Recognition of a DUF4188 protein by a minibinder

The target is a DUF4188 domain-containing protein, and the sequence used may represent just one domain of it. Its binding site joins a helix to neighbouring strands and loops. The binder has 63 residues. All structures and binding outcomes here come from computation, and none has been measured.

Target sequence: MSSIIPQRMTAEIDGDFVVFLIGMRINKWWLPHKWVPVSRAMFRMLKELENSASDDTGFLGVERAGSVFIQYWRSFDHLETYARAGDHEHWPAWARFNALLGKTRGDVGIWHETYLVKAGSYENVYSGMPPFGLGKAMEPQGGLVPATGSREAARDRLRSQ

Starting binder: DIDFFDFGFDPDDENSIFYYMQKIVNENEGDKEMYREIYELLKETGIDKPWVKELKKKLKKLI

Co-folded model of the target and the binder:
């Protein structure tokens, strides 16, 4: 159970990070043998990652927004190491998901986008939210703190880049 | 109460995989293997909602 924080909150981190978006789309709902296994593999892959957050994989967290999963990573090298892992013993759910990707042939849409964020090139404000998004992902590093000033102060941080 | 992680998993939203799961089950468009796969997917999502419980109940009769 996540408690709502009624104040305006923000989170600041030192250094660079990565935002990774991945999602799927059912193009042919009448072919469940195509999309059910992919859906299972995706949820199992994400659960595998969530369970490994204590293993220093560089995975910081995930938010689920419909058919899109927003992932936060320490660096692109961490993400690439995970994505290129061929070791089924360490990442069996990822290996299964990757194997299924080659069989979709357009019946299930799969997409992803990767964004490299330079230190300081972000802003975040959460009002009336539980720990969420980048702020939640940064909890081990200090986490959410009260946002100072107005919305203009948050924008000033971006302008100083 | 709406859990934020349940947003986008609405069984009545045509953009939701759960909409299509219910459609397949309610219209008897699967086979035992498919129903078993859907049952396991529902368990793996960890969603604790009445509609999930009802869908699992239907699936157990079809498996």
């Amino acid at each position: 159970m996540s408690s709502i924080i009624p104040q305006r909150m923000t989170a600041e981190i030192d250094g660079d990070f990565v935002v990774f978006l991945i999602g799927m789309r059912i193009n042919k709902w009448w072919l469940p043998h195509k999309w059910v296994p992919v859906s299972r593999a995706m949820f199992r892959m994400l659960k595998e990652l969530e369970n490994s957050a204590s293993d220093d994989t560089g995975f910081l967290g995930v938010e689920r927004a419909g058919s899109v999963f927003i992932q936060y990573w320490r660096s692109f090298d961490h993400l690439e190491t995970y994505a290129r892992a061929g070791d089924h013993e360490h990442w069996p759910a990822w290996a299964r998901f990757n194997a299924l990707l080659g069989k979709t042939r357009g019946d299930v849409g799969i997409w992803h986008e990767t964004y490299l964020v330079k230190a300081g090139s972000y802003e975040n404000v959460y009002s009336g939210m539980p720990p969420f998004g980048l702020g939640k992902a940064m909890e081990p590093q200090g986490g959410l703190v009260p946002a100072t000033g107005s919305r203009e102060a948050a924008r000033d941080r971006l302008r100083s880049q | 109460d709406i859990d934020f992680f349940d947003f986008g998993f609405d069984p009545d939203d045509e953009n939701s995989i759960f909409y299509y799961m219910q459609k397949i089950v309610n219209e008897n468009e699967g086979d035992k293997e498919m129903y078993r796969e859907i049952y396991e997917l529902l368990k793996e999502t960890g969603i604790d909602k009445p509609w999930v419980k009802e869908l699992k109940k239907k699936l157990k009769k079809l498996i």

The target presents a hydrophobic patch around Ile26, Trp29, Pro32 and Trp35, which the binder's first helix covers. The binder's second helix follows the target's Val36, Phe43 and positively charged Arg40 and Arg44. Each candidate is made from, and compared with, the best design so far, called the incumbent.

(1) F5Q/I17F/I24L is predicted to destabilize the complex. The binder's Phe5 had grazed the target's Arg64, while Ile17 met the target's Ile26 and Ile24 its Pro32 and Trp35. The candidate has no reliable pose. Reshaping two hydrophobic contacts may spoil the fit, but no single mutation can be blamed.

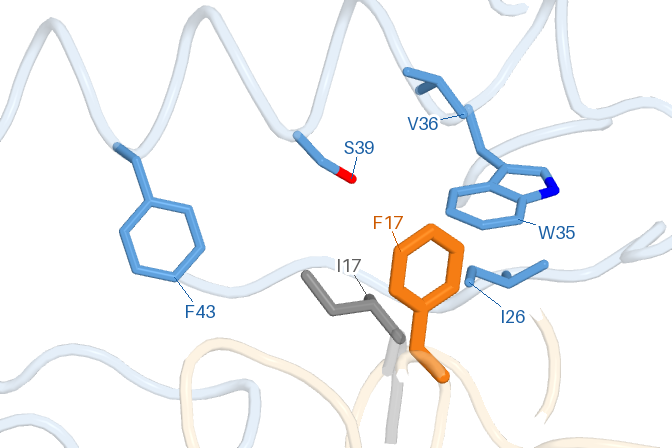
I17F overlaid on the earlier pose near the target's Ile26 and Trp35, with the old side chain gray, the new one orange and target residues blue. Only one of the repeated predictions is pictured each time, with dashes for its possible hydrogen bonds; the text goes by what most predictions agree on, which may be fewer bonds.

(2) M21R/K23M/E44L comes out behind in the prediction, again without a dependable pose. The binder's Met21 and Lys23 had rested on the target's Trp35 and Trp29, respectively, and Glu44 had formed salt bridges with the target's Arg40 and Arg44. Leucine cannot make those bridges, and arginine brings charge to a hydrophobic contact; either could contribute.

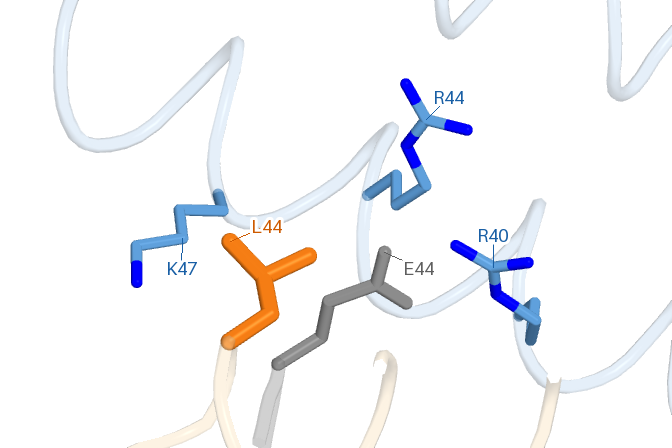
E44L overlaid on the earlier pose beside the target's Arg40 and Arg44.

(3) Y20F is predicted to destabilize the complex. The binder's Tyr20 had lain against the target's Ile26, Trp29 and Trp35. Only a hydroxyl is removed, yet the placement becomes uncertain, a result these contacts do not explain.

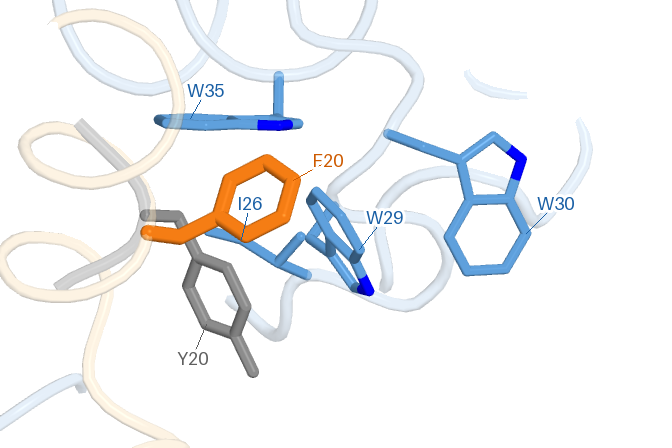
Y20F overlaid on the earlier pose among the target's Ile26, Trp29 and Trp35.

(4) I2V/D3F/E37Q comes out ahead in the prediction and becomes the incumbent. Binder positions 2 and 3 make no lasting contact before or after. Position 37 gives up a salt bridge with the target's Arg40 for light contact with its Val36, Pro37 and Arg40, and the binder's Ile24 trades the target's Trp35 for Trp29. The source of the gain is unclear, but that bridge appears dispensable.

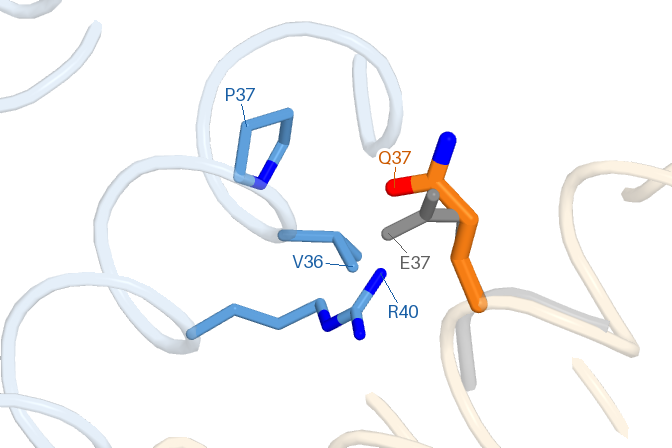
E37Q beside the target's Val36, Pro37 and Arg40.

(5) With F5L/F9L/I17Y, the prediction falls behind and no trustworthy pose emerges. The binder's Phe5 had no stable contact, Phe9 had leaned on the target's Phe43 and Arg64, and Ile17 on its Ile26. As in candidate 1, an aromatic ring at position 17 may be too bulky, though both candidates carry other mutations.

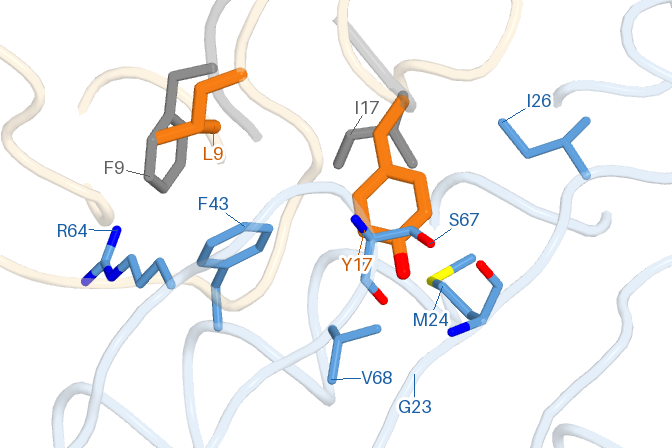
I17Y and F9L overlaid on the earlier pose near the target's Ile26, Phe43 and Arg64.

(6) I47V is predicted to stabilize the complex and is carried forward. Neither side chain at this binder loop position engages the target consistently, but the pose shifts. Removing one carbon presumably acts indirectly, perhaps through how the binder settles.

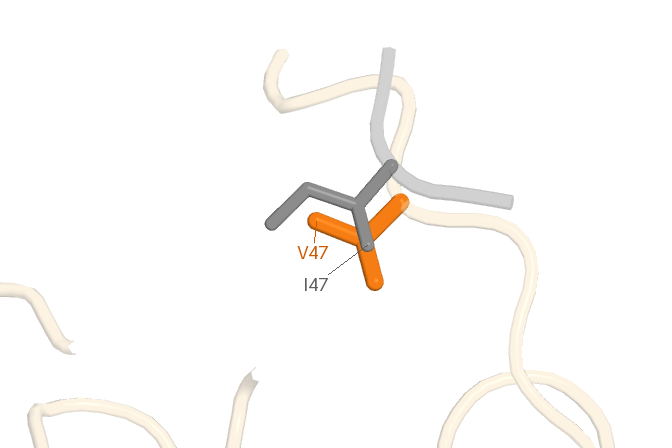
I47V, with no target residue close enough to draw.

(7) F9E/D13H/E29L moves ahead in the prediction and replaces the incumbent. In the shifted pose, binder positions 9 and 13 have no lasting contact with either old or new side chains. The binder's Leu29 now rests on the target's Trp29, which the glutamate did not engage. A nonpolar side chain against an indole ring is a plausible, though not isolated, source of the gain.

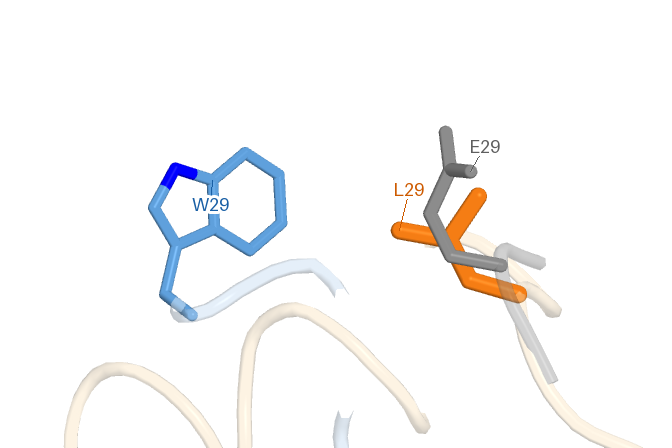
E29L beside the target's Trp29.

(8) F4W leaves predicted stability essentially unchanged, and the incumbent stays. The binder's Phe4 had only brushed the target's Arg25 and Ser67, and the larger tryptophan finds no regular partner.

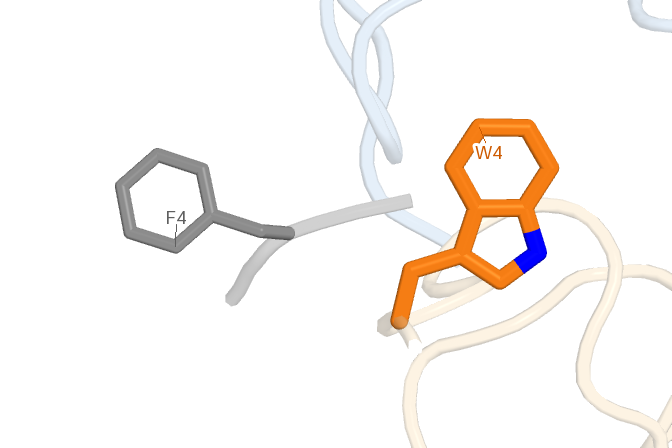
F4W, with the old binder overlaid on the new pose and no target residue close enough to draw.

(9) Y20A/I24V/G30A is predicted to stabilize the complex, and all three mutations are kept. Binder position 20 retains the target's Trp35 but releases Trp29. Position 24 moves from the target's Pro32 and Trp35 to its Trp29 and Pro32, and Ala30 newly grazes that proline. The binder's Glu27 also gains the target's Trp29, and Leu29 reaches its Trp30. Smaller side chains at 20 and 24 may let the helix seat differently around the tryptophans. Despite candidate 3, tyrosine is not required at 20 in this setting.

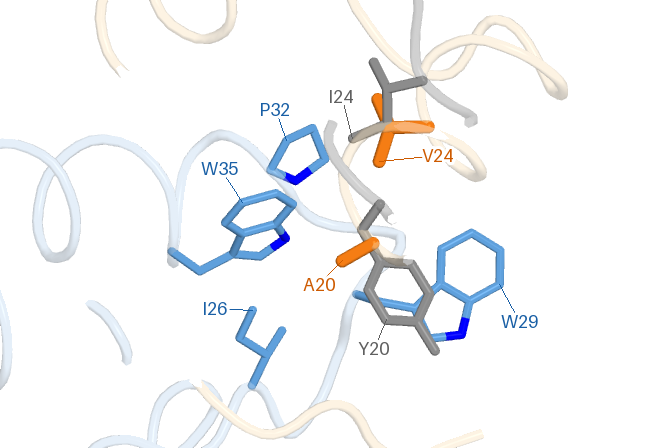
I24V and Y20A among the target's Ile26, Trp29, Pro32 and Trp35.

(10) F4W/I17G/W51E comes out behind in the prediction. The binder's Phe4 now lies on the target's Arg25, and tryptophan adds its Ser67; position 51 stays clear. Ile17 had covered the target's Ile26 and Trp35, whereas glycine only skims Ile26. The binder's Phe7 leaves the target's Phe69 and gains its Ile26, Trp35 and Ser39. Glycine probably leaves a gap and may also loosen the helix.

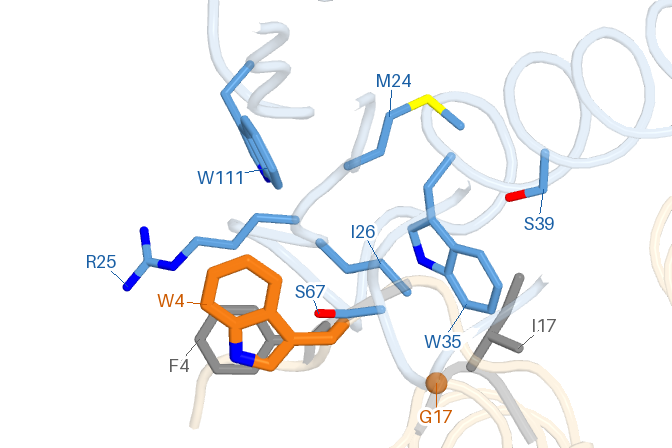
F4W and I17G near the target's Arg25, Ile26, Trp35 and Ser67.

(11) F4W/E14K/W51E finishes level in the prediction and is not kept. The binder's Trp4 again meets the target's Arg25 and Ser67, while positions 14 and 51 remain unengaged. Other contacts are exchanged: the target's Arg40, for example, gains the binder's Gln37 and loses Glu40. Since F4W and W51E are tolerated here, I17G is the likeliest liability in candidate 10.

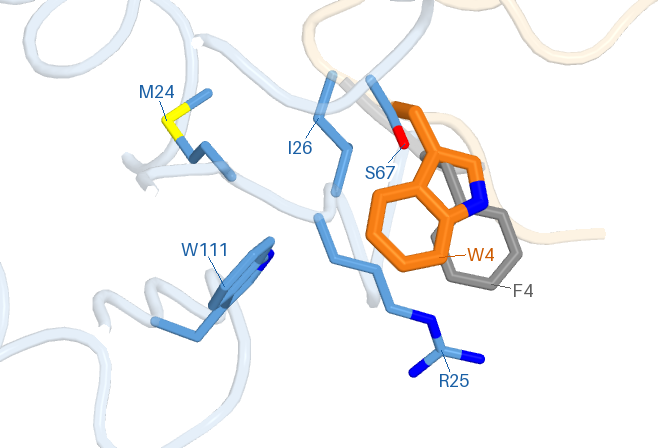
F4W near the target's Arg25 and Ser67.

(12) D6Q/F7Q/M34L makes little predicted difference, so the incumbent stands. The binder's Leu34 preserves methionine's contacts with the target's Pro32, His33 and Val36, while position 6 loosens its contact with the target's Gly66. Gln7 loses phenylalanine's packing against the target's Phe43, Arg64 and Phe69, and its backbone hydrogen bond to Gly66. The contacts do not explain why this costs so little.

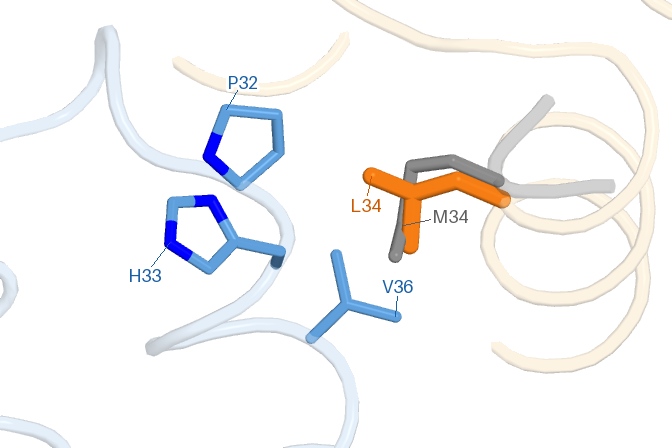
M34L beside the target's Pro32, His33 and Val36.

(13) F4I/I38Q/E40Q is predicted to destabilize the complex severely, leaving no credible pose. The binder's Phe4, Ile38 and Glu40 had contacted the target's Arg25, Val36 and Arg40, respectively. Placing a polar amide against valine and removing negative charge beside arginine are both plausible causes.

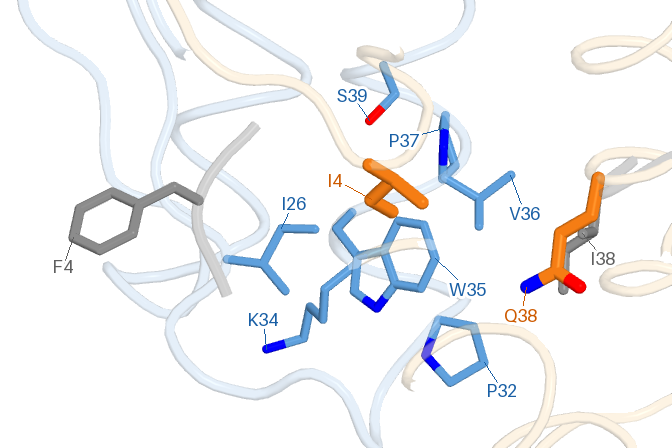
F4I and I38Q overlaid on the earlier pose near the target's Ile26, Trp35 and Val36.

(14) For F5H/D6A/L29I the prediction is about even, and the incumbent remains. The binder's Phe5 had made a backbone hydrogen bond to the target's Met24 and nestled against its Met24, Met42 and Phe43; histidine merely brushes its Gly66 and Ser67. Binder position 6 swaps the target's Gly66 for slight contact with Met24 and Ser67. Ile29 keeps the target's Trp29 and Trp30, suggesting that either aliphatic side chain serves.

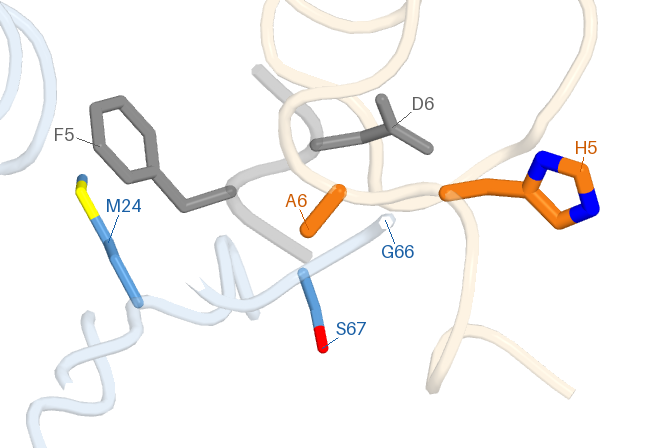
F5H and D6A near the target's Met24, Gly66 and Ser67, with the old binder overlaid on the new pose.

(15) F4L/I17V/M21L falls behind in the prediction. Binder position 4 loses the target's Arg25, and Phe7 loses its Phe69. The binder's Val17 still meets the target's Ile26 and Trp35, and Leu21 still meets Trp35. Shorter side chains may fill this patch less well, though their effects cannot be separated.

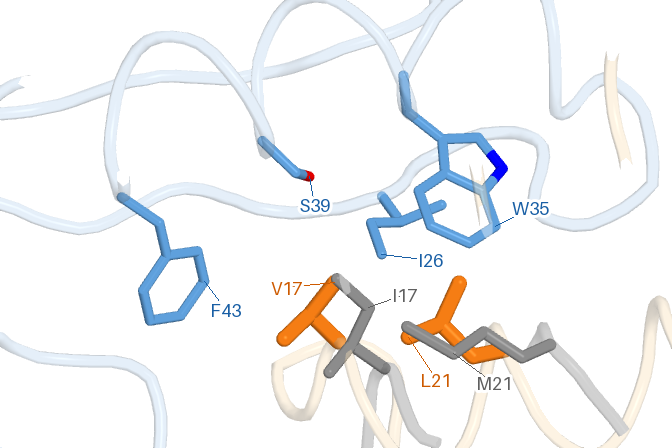
I17V and M21L near the target's Ile26 and Trp35.

(16) L29E/E40R/E44K comes out far behind in the prediction and has no reliable pose. The binder's Leu29 had covered the target's Trp29 and Trp30, Glu40 had adjoined its Arg40, and Glu44 had bridged its Arg40 and Arg44. Two charge reversals facing arginines probably cause repulsion, compounded by the loss of a hydrophobic contact.

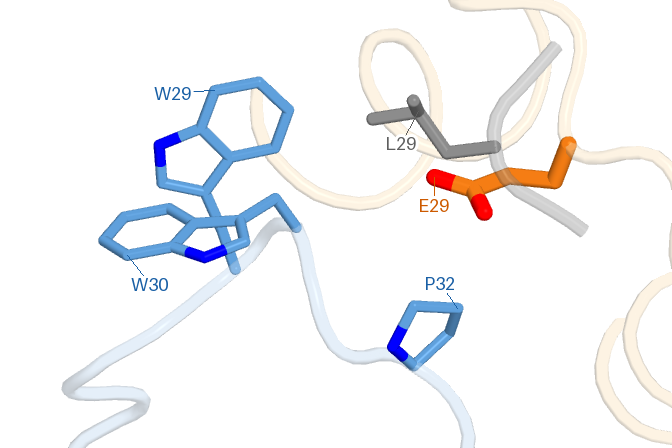
L29E overlaid on the earlier pose beside the target's Trp29 and Trp30.

(17) F5Y has no appreciable predicted effect and is not adopted. The binder's Tyr5 gives up the backbone bond to the target's Met24 and the packing with its Met24, Met42 and Phe43, and only grazes its Gly66. Together with candidate 14, this suggests that the prediction depends little on those contacts.

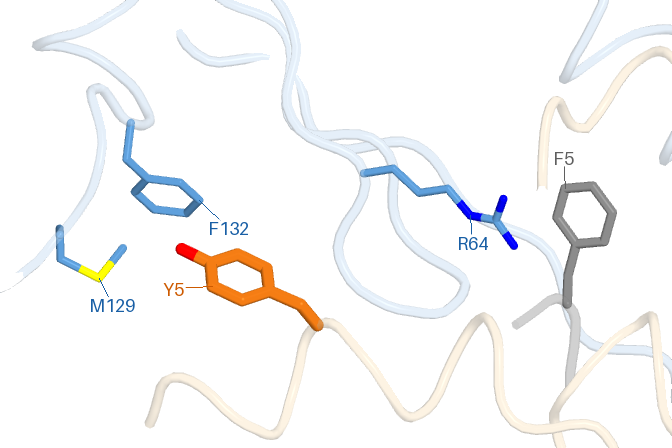
F5Y near the target's Arg64, Met129 and Phe132, with the old binder overlaid on the new pose.

(18) V24I/Q37E/E44D is predicted to destabilize the complex. The binder's Ile24 keeps the target's Trp29 and Pro32, and Glu37 regains its bridge to the target's Arg40. The shorter Asp44 bridges Arg40 but only rests against the target's Arg44. The binder's Glu27, Leu29 and Ile38 lose the target's Trp29, Trp30 and Val36, respectively. The restored bridge apparently cannot offset these losses.

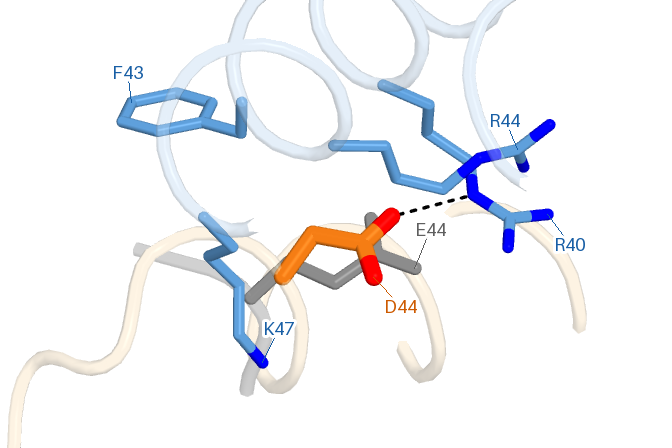
E44D beside the target's Arg40 and Arg44.

(19) F7L/E9F/T45S comes out behind in the prediction. Binder position 7 loses all its target contacts, and position 9 its slight touch on the target's Arg64. The binder's Ser45 keeps the hydrogen bond to Arg64, which involves backbone, but loses threonine's packing against the target's Phe43. Because candidate 12 tolerated losing the Phe7 contacts, uncovering Phe43 from both positions may be what matters.

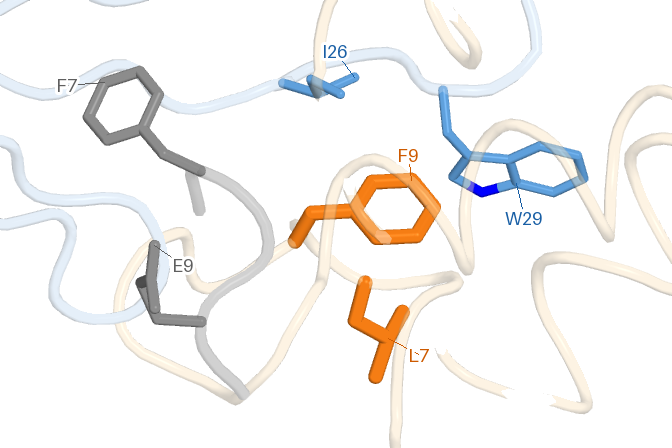
F7L and E9F near the target's Ile26 and Trp29, with the old binder overlaid on the new pose.

The best design overall is candidate 9, which carries I2V/D3F/F9E/D13H/Y20A/I24V/E29L/G30A/E37Q/I47V. It comes out far ahead of the start in the prediction, with a confidently modelled interface.

Final binder: DVFFFDFGEDPDHENSIFYAMQKVVNENLADKEMYRQIYELLKETGVDKPWVKELKKKLKKLI

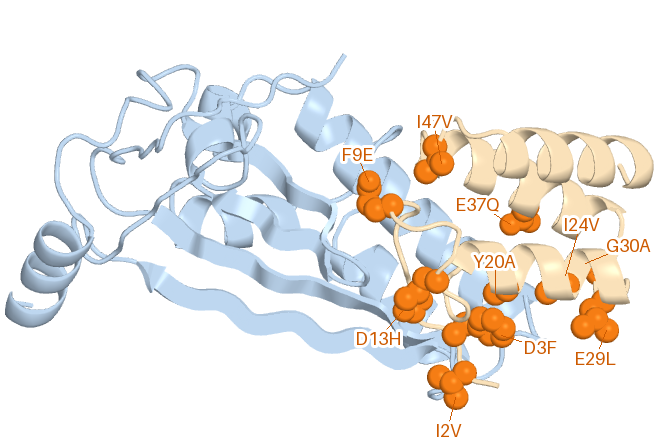
The final complex, with the target pale blue, the binder pale orange and side chains that differ from the start shown as orange spheres.

Against this target, the predictions favor closely fitted nonpolar side chains over its Ile26, Trp29, Trp30, Pro32 and Trp35. In the binder these are Ile17 and Met21, the small Ala20 and Val24, and leucine or isoleucine at 29. Along the target's helix, they favor methionine or leucine at binder position 34, with Ile38, Leu41 and Thr45 covering the target's Val36 and Phe43. The target's Arg40 and Arg44 are matched by the binder's Glu40 and Glu44, while position 37 can be neutral. The binder's N-terminal segment makes backbone bonds to the target's Met24, Ile26 and Gly66 through Phe5, Phe3 and Phe7, although some replacements at 5 and 7 cost little. Away from the interface, Val47 is preferred to isoleucine.

Judging mostly from combined mutations, the predictions disfavor glycine or aromatic rings at binder position 17, polar or charged side chains at 21, 29 and 38, a shortened or neutral side chain at 44, and positive charge facing the target's arginines.